The target was a VapC family toxin from a type II toxin-antitoxin system of Acidobacteriota, and the sequence used may represent a single domain of the protein. The site consisted of helical surfaces and an adjoining loop, where hydrophobic side chains lay among charged ones. The binder was a nanobody (VHH) of 114 residues.

Target sequence: MEKIIVDSSVAVKWFVIETDSIKAKQVLLEYKQGLWEFLAPDLIYAEYGNIIWKKQVFQGFDANDANSAIKDFQNIQFTMTPARSVFKEAFQIAVKYKRTFYDSLYLALSVRENCRFVTAGERFYNSVRADFPNIILLSNWQ

Starting nanobody sequence: QVQLVETGGGLVQPGGSLRLSCTASGFTFSSYMMTWYRQAPGKQRELVAVIDRSSSSTNYTDSVRGRFTISRDNTKNMVYLQMNSLKPEDTAVYYCNVDDPFSWGQGTQVTVSS

Co-folded model of the target and the binder:
């Protein structure tokens, strides 16, 4: 069982059908087959919840589907890391590449754990990919 | 007991069409997304199509987009895959799947050859 990091942009696609949901569900299938241990900063729950909340409140997403997406995500077993433990590394990344601190927490964790990080965030991926070979854009997932 | 039973496979010539059906029982069908997978000989099982609970959203793997259509009937607990313009590379065993409880059917063979 190998470690892999996914962020909220990937996790949302598991339970809300969007662009690249097929790719995201392939990652989830591999997890259910025992290939992956999912790692994430503890922030992922707050990010996921906020994304679903915005979809329901501002974007017309069905309330029953939103409740199901929350319930389904809660069933996924993450090995969570406190943001405090990668705090300085995330700040250095965010400043150097002019990206958000939140996205940089995931990348900082992937560097510390020396594992792959899968994201649907194309802008973040393109900003850092030259220096961080372990970041993978979801649309390129095999 | 969760049961998923696929039907509708067969032998078809390139360019032909087939409609697969999956009958579901043993869980609250309307509460879950449904997925079609396929497995070609010597290959890993791959996702083909997914449909949400209310049929409002669908997604497809690139190789079938525009040719295959996933649909469901929550009153009959059935999910379907309409396959048009079939190609030899579509030859596989096709499975329907639910993620929670995670379960597969027995599969139905689709063979596309001249």
């Amino acid at each position: 069982m190998e470690k892999i990091i996914v962020d909220s942009s990937v996790a949302v696609k598991w339970f809300v059908i969007e662009t690249d949901s097929i790719k995201a569900k392939q990652v989830l299938l591999e997890y259910k087959q025992g290939l992956w241990e999912f790692l994430a900063p503890d922030l992922i729950y707050a990010e996921y919840g906020n994304i679903i909340w915005k979809k329901q409140v501002f974007q017309g997403f069905d309330a029953n589907d939103a409740n199901s997406a929350i319930k389904d995500f809660q069933n996924i077993q993450f090995t969570m890391t406190p943001a405090r433990s990668v705090f300085k590394e995330a700040f250095q990344i965010a400043v150097k590449y002019k990206r958000t601190f939140y996205d940089s927490l995931y990348l900082a964790l992937s560097v510390r754990e020396n594992c792959r990080f899968v994201t649907a965030g194309e802008r973040f991926y393109n900003s850092v990919r030259a220096d961080f070979p372990n970041i993978i854009l979801l649309s390129n997932w095999q | 007991q969760v049961q998923l039973v696929e039907t509708g496979g067969g032998l078809v010539q390139p360019g032909g069409s087939l409609r697969l059906s999956c009958t579901a029982s043993g869980f609250t069908f309307s509460s879950y997304m449904m997925t079609w997978y396929r497995q070609a000989p010597g290959k890993q099982r791959e996702l083909v199509a997914v449909i949400d609970r209310s049929s409002s959203s669908t997604n497809y793997t690139d190789s079938v987009r525009g040719r295959f259509t996933i649909s469901r009937d929550n009153t009959k607990n059935m999910v379907y895959l309409q396959m048009n313009s079939l190609k030899p590379e579509d030859t596989a065993v096709y499975y329907c799947n639910v993620d929670d409880p995670f379960s597969w059917g027995q599969g139905t063979q689709v063979t596309v050859s001249s």

All structures and binding outcomes described here came from computational prediction, and none was measured. Residues are numbered sequentially along each chain, rather than by an antibody numbering scheme.

In the starting model, target Ile17 was surrounded by binder Met33 from the first complementarity-determining region (CDR1) and by Val50, Asp52 and Ser57 from CDR2. The nanobody framework lay against a target helix, with binder Leu47 on Ile22, Lys25 and Gln26, and binder Tyr37 and Trp104 on Leu29. Salt bridges joined binder Arg53 to target Asp72 and binder Asp99 to target Lys25. Each design added one mutation to the parent sequence, meaning the best sequence found up to that point.

## Design 1: position 52

The first design had lysine in place of Asp52, a CDR2 residue that rested against target Ile17 and lay near the like charge of target Asp65. Predicted affinity fell sharply, and the parent sequence was kept. The mutant could not be placed on the target with confidence, so there were no reliable contacts to explain the loss. Reversing a charge to relieve an apparent repulsion did not pay off here.

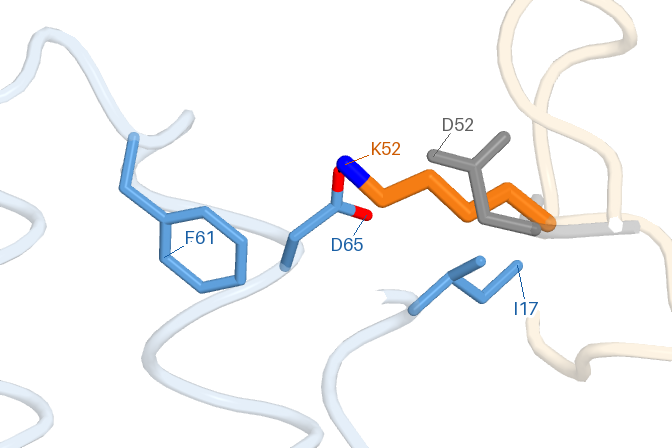
Lysine in place of binder Asp52, with the old side chain in gray, the new one in orange, and target Ile17, Phe61 and Asp65 in blue. In every panel, a dashed line is a polar contact in that particular model; the text goes by what most predictions agree on, which may be fewer bonds.

## Design 2: position 59

Asn59 in CDR2 formed a hydrogen bond to the backbone of target Glu18 and touched target Ile22. With aspartate in place of Asn59, predicted affinity rose, and this design became the parent sequence.

The aspartate hydrogen-bonded to the backbone of target Asp20, Ser21 and Ile22 and lay against the latter two. These residues sit where a loop enters a helix. Backbone NH groups at the start of a helix lack their usual partners, so a carboxylate probably suited this spot better than a neutral amide. The gain came although binder Arg53 lost contact with target Ser68 and binder Asp99 lost a backbone hydrogen bond to target Lys32.

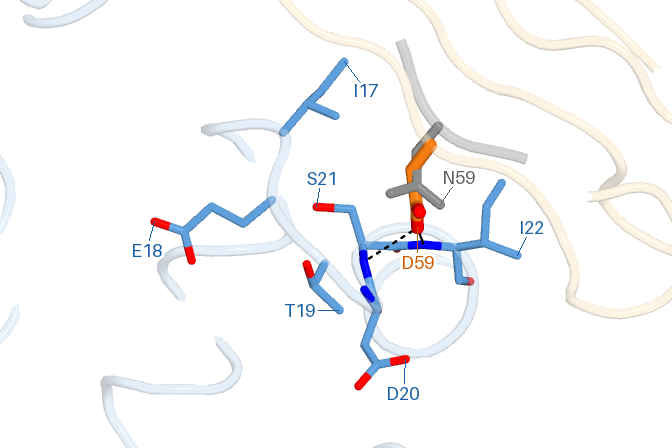
Aspartate in place of binder Asn59, shown with target residues Ile17 through Ile22.

## Design 3: position 57

This design carried asparagine in place of Ser57, one of the CDR2 residues around target Ile17. Predicted affinity was essentially unchanged, and the mutation was not retained. Asparagine met Ile17 as serine had, and its larger polar group found no additional partner.

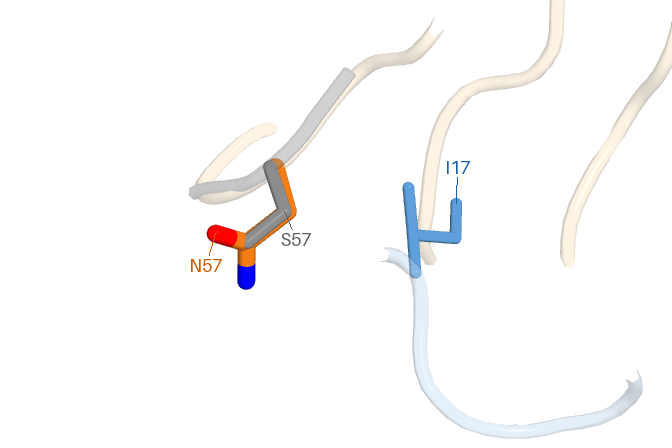
Asparagine in place of binder Ser57, shown with target Ile17.

## Design 4: position 55

Ser55 in CDR2 made no consistent contact with the target. Glycine in place of Ser55 was expected to enhance affinity, and it joined the parent sequence. The glycine had no consistent target partner either, so contacts did not account for the gain. Glycine can adopt backbone angles that are unfavorable for other residues, and it may have eased the turn of the loop.

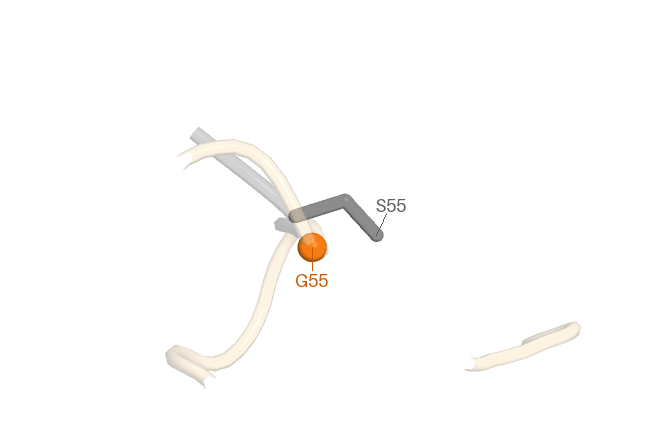
Glycine in place of binder Ser55, with no target residue near enough to be drawn.

## Design 5: position 58

Valine was introduced in place of Thr58, a CDR2 residue that only grazed target Ile17. Predicted affinity held steady, so threonine stayed. Valine, similar in shape but without the hydroxyl, made the same marginal contact, suggesting that polarity at this position mattered little to the interface.

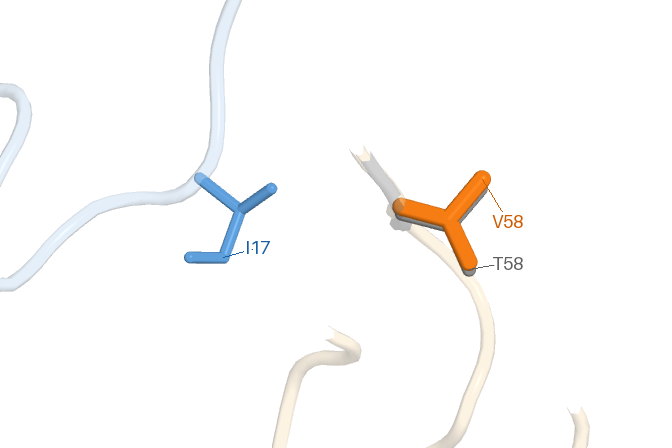
Valine in place of binder Thr58, shown with target Ile17.

## Design 6: position 100

In CDR3, Asp100 lay close to another negative charge, target Asp72. Glutamate in place of Asp100 made no appreciable difference to predicted affinity and was not carried forward. The longer side chain no longer sat near Asp72, but it formed no lasting target contact. Any repulsion from the original pairing was therefore probably minor.

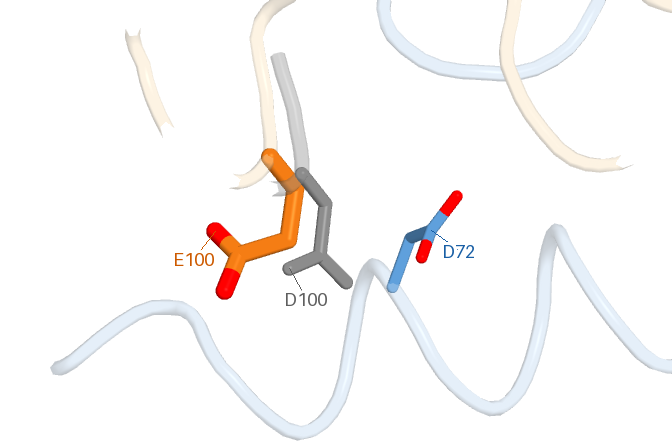
Glutamate in place of binder Asp100, shown with target Asp72.

## Design 7: position 99

This design placed proline in CDR3 in place of Asp99, which formed a salt bridge with target Lys25. Predicted affinity decreased, and the parent sequence kept its aspartate. Proline merely brushed target Lys32 and offered no charge to pair with Lys25. Loss of the salt bridge was a likely cause, although the rigid proline ring may also have distorted the loop.

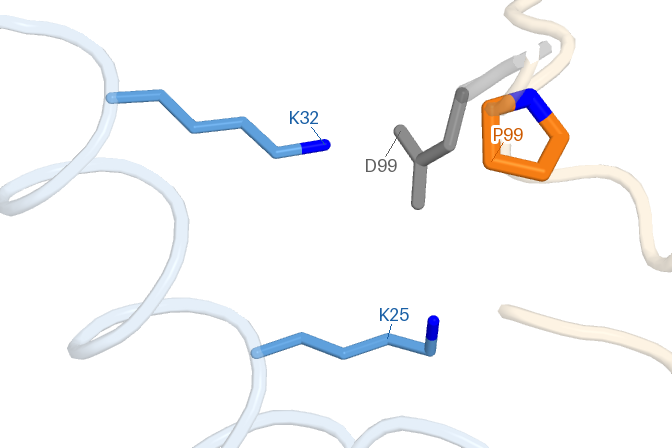
Proline in place of binder Asp99, shown with target Lys25 and Lys32.

## Design 8: position 51

Ile51 in CDR2 had no regular partner on the target. Phenylalanine in place of Ile51 was expected to reduce affinity and was set aside.

The phenylalanine did not engage the target either, but its neighbors changed partners. Binder Arg53 lost the salt bridge that it had by then formed with target Asp65 and came against target Ser68, while binder Ser54 gained a hydrogen bond to Asp65. The bulky ring may have disturbed packing within the nanobody and shifted CDR2.

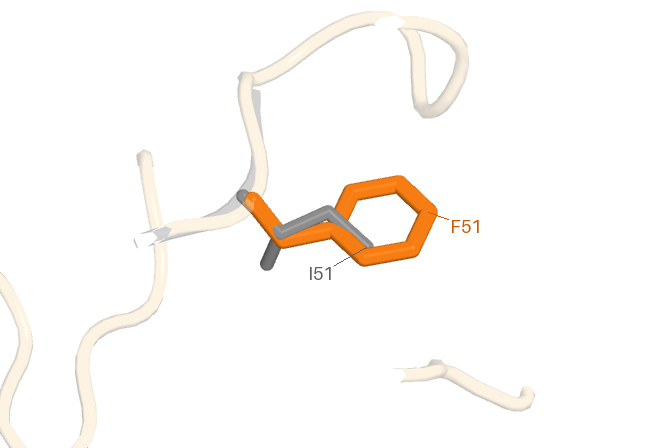
Phenylalanine in place of binder Ile51, with no target residue near enough to be drawn.

## Design 9: position 33

The next mutation put isoleucine in place of Met33, the CDR1 residue that lay against target Phe15 and Ile17. Predicted affinity increased, and the mutation was carried forward. Isoleucine touched the same residues, so no new partner explained the result. Being branched and less flexible than methionine, it may have fitted this hydrophobic patch with a smaller loss of conformational freedom.

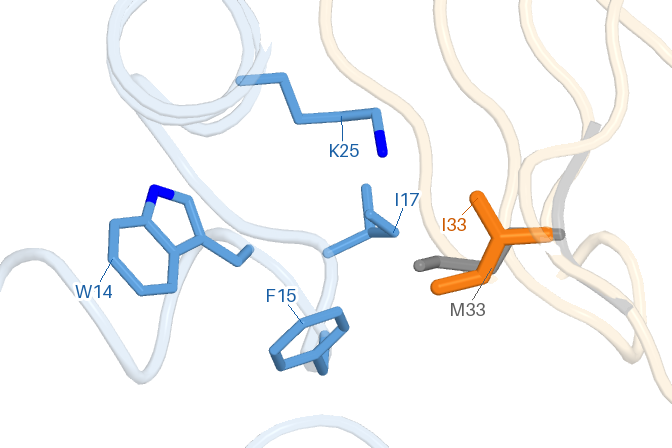
Isoleucine in place of binder Met33, shown with target Trp14, Phe15, Ile17 and Lys25.

## Design 10: position 59

Binder Asp59 sat against target Asp20, Ser21 and Ile22 and hydrogen-bonded to their backbone. With leucine in place of Asp59, predicted affinity fell steeply, and the parent sequence stood.

Leucine touched target Ile17, Ser21 and Ile22, but its side chain could not accept hydrogen bonds, which probably left the start of the helix without a partner. Elsewhere, binder Leu47 parted from target Gln26, binder Val50 from target Ile22, and binder Arg53 lost its salt bridge to target Asp65. New contacts from Arg53 to target Phe15 and Ser68, and from binder Asp100 to target Asn75, did not compensate.

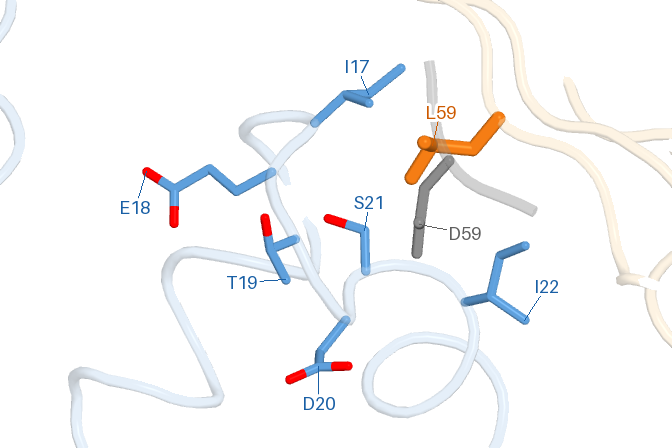
Leucine in place of binder Asp59, shown with target residues Ile17 through Ile22.

## Design 11: position 50

This design had isoleucine in place of Val50, a CDR2 residue in contact with target Ile17, Ile22 and Lys25. Predicted affinity remained about level, and valine was kept. Isoleucine preserved the hydrophobic contacts with Ile17 and Ile22 but not the contact with Lys25. The position appeared to accommodate an extra carbon without benefiting from it.

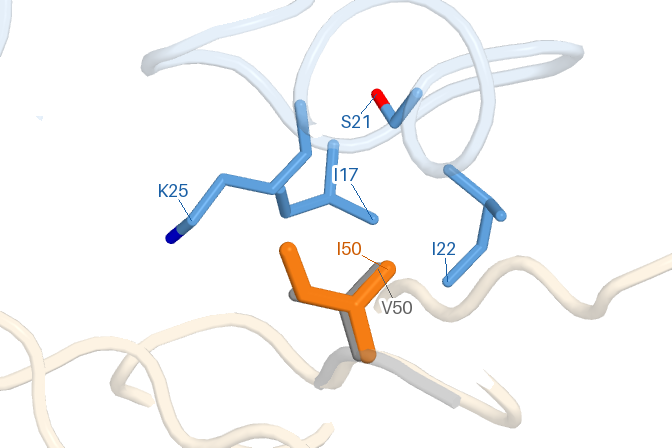
Isoleucine in place of binder Val50, shown with target Ile17, Ser21, Ile22 and Lys25.

## Design 12: position 35

Thr35 in CDR1 made only glancing contact with target Lys25. When tyrosine stood in place of Thr35, predicted affinity rose, giving a new parent sequence.

The tyrosine packed against Lys25, whose long hydrocarbon stem is a good match for an aromatic ring. Binder Leu47 also reached target Leu29, binder Asp59 reached target Thr19, and framework Asp62 formed a salt bridge with target Lys23. In exchange, binder Ile33 lost target Phe15 and binder Val50 lost Lys25. The larger side chain probably filled a gap and may have adjusted how the nanobody sat along the helix.

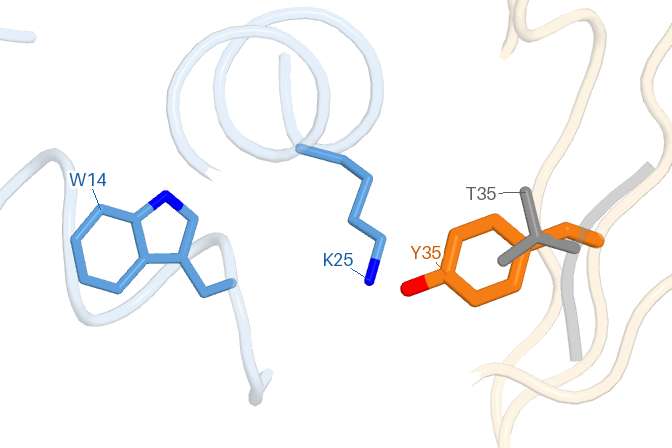
Tyrosine in place of binder Thr35, shown with target Trp14 and Lys25.

## Design 13: position 57

Valine was introduced in place of Ser57, which still lay against target Ile17. A decrease in predicted affinity followed, and serine was retained. Valine kept the Ile17 contact, but nearby binder Asp59 no longer packed against target Thr19 and Ser21. Since asparagine had been tolerated here in an earlier parent sequence, size alone was an unlikely cause. A nonpolar side chain branching close to the backbone may have altered the seating of CDR2.

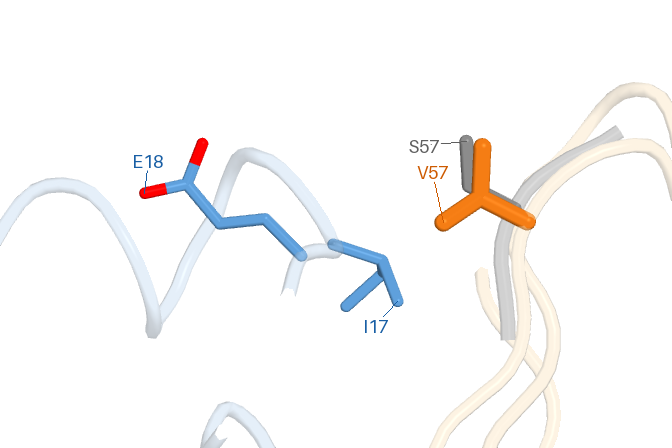
Valine in place of binder Ser57, shown with target Ile17 and Glu18.

## Design 14: position 59

This design carried glutamate in place of Asp59, which now contacted target Thr19 through Ile22 and retained its hydrogen bonds to the target backbone. The mutation was expected to reduce affinity greatly and was discarded.

Glutamate lay against target Ile17, Glu18 and Thr19 and made none of those hydrogen bonds. Binder Leu47 lost target Gln26 and Leu29, and the salt bridge from binder Asp62 to target Lys23 disappeared. Together with the asparagine and leucine variants, this suggested that the position needed both a negative charge and the short reach of aspartate.

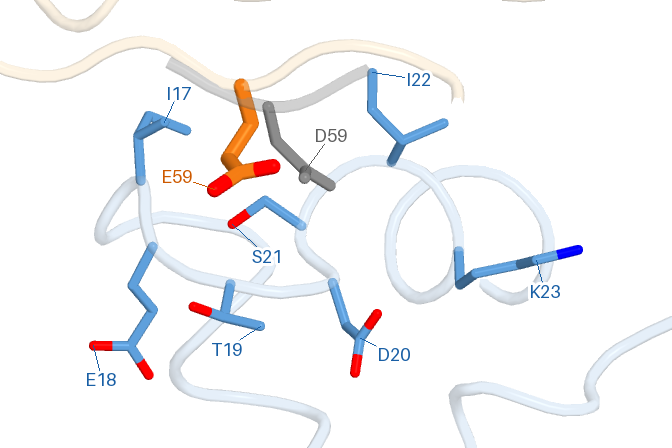
Glutamate in place of binder Asp59, shown with target residues Ile17 through Lys23.

## Design 15: position 53

Arg53 in CDR2 rested against target Asp65 and formed a salt bridge with it. Predicted affinity fell with asparagine in place of Arg53, so arginine remained. Asparagine still hydrogen-bonded to Asp65, but the short, neutral side chain probably could not replace the charge pairing and packing of arginine.

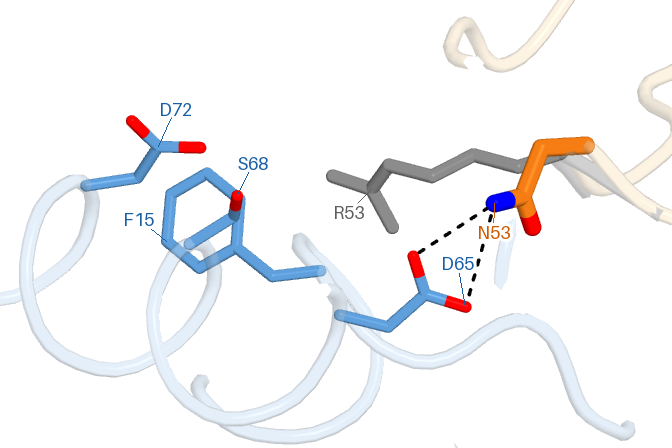
Asparagine in place of binder Arg53, shown with target Phe15, Asp65, Ser68 and Asp72.

## The resulting nanobody

Design 12 was the best overall. It combined isoleucine in place of Met33, tyrosine in place of Thr35, glycine in place of Ser55 and aspartate in place of Asn59. Its predicted affinity was far higher than that of the starting nanobody, and its interface was modelled with confidence.

Final nanobody sequence: QVQLVETGGGLVQPGGSLRLSCTASGFTFSSYIMYWYRQAPGKQRELVAVIDRSGSSTDYTDSVRGRFTISRDNTKNMVYLQMNSLKPEDTAVYYCNVDDPFSWGQGTQVTVSS

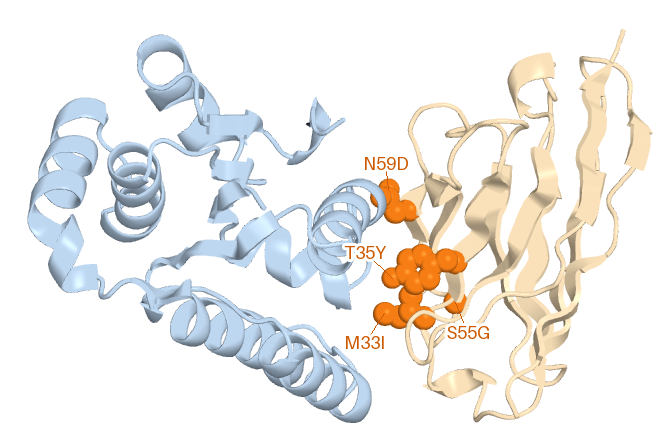
The whole final complex, with the target in pale blue, the binder in pale orange, and the side chains that differ from the start as orange spheres.

## What the predictions favored

The clearest preference was for aspartate at binder position 59, hydrogen-bonded to the backbone of target Asp20, Ser21 and Ile22. Beside this anchor, the predictions favored hydrophobic cover for target Ile17 and Ile22, with isoleucine at binder position 33 and valine or isoleucine at 50. Tyrosine at binder position 35 suited target Lys25. Framework Tyr37 and Leu47 extended the packing to target Leu29, although neither was varied.

Around this core, the models favored complementary charges, with binder Arg53 facing target Asp65 and binder Asp99 facing target Lys25 and Lys32. Binder Asp62 paired with target Lys23, but its contribution was not tested separately. Within CDR2, the predictions supported aspartate at 52, glycine at 55 and a small polar residue at 57.

The binder changes most strongly disfavored were a longer or nonpolar side chain at 59 and lysine at 52. The predictions also argued against giving up the salt bridges at 53 and 99, and against phenylalanine at 51 or valine at 57, both of which appeared to unsettle the contacts of their neighbors.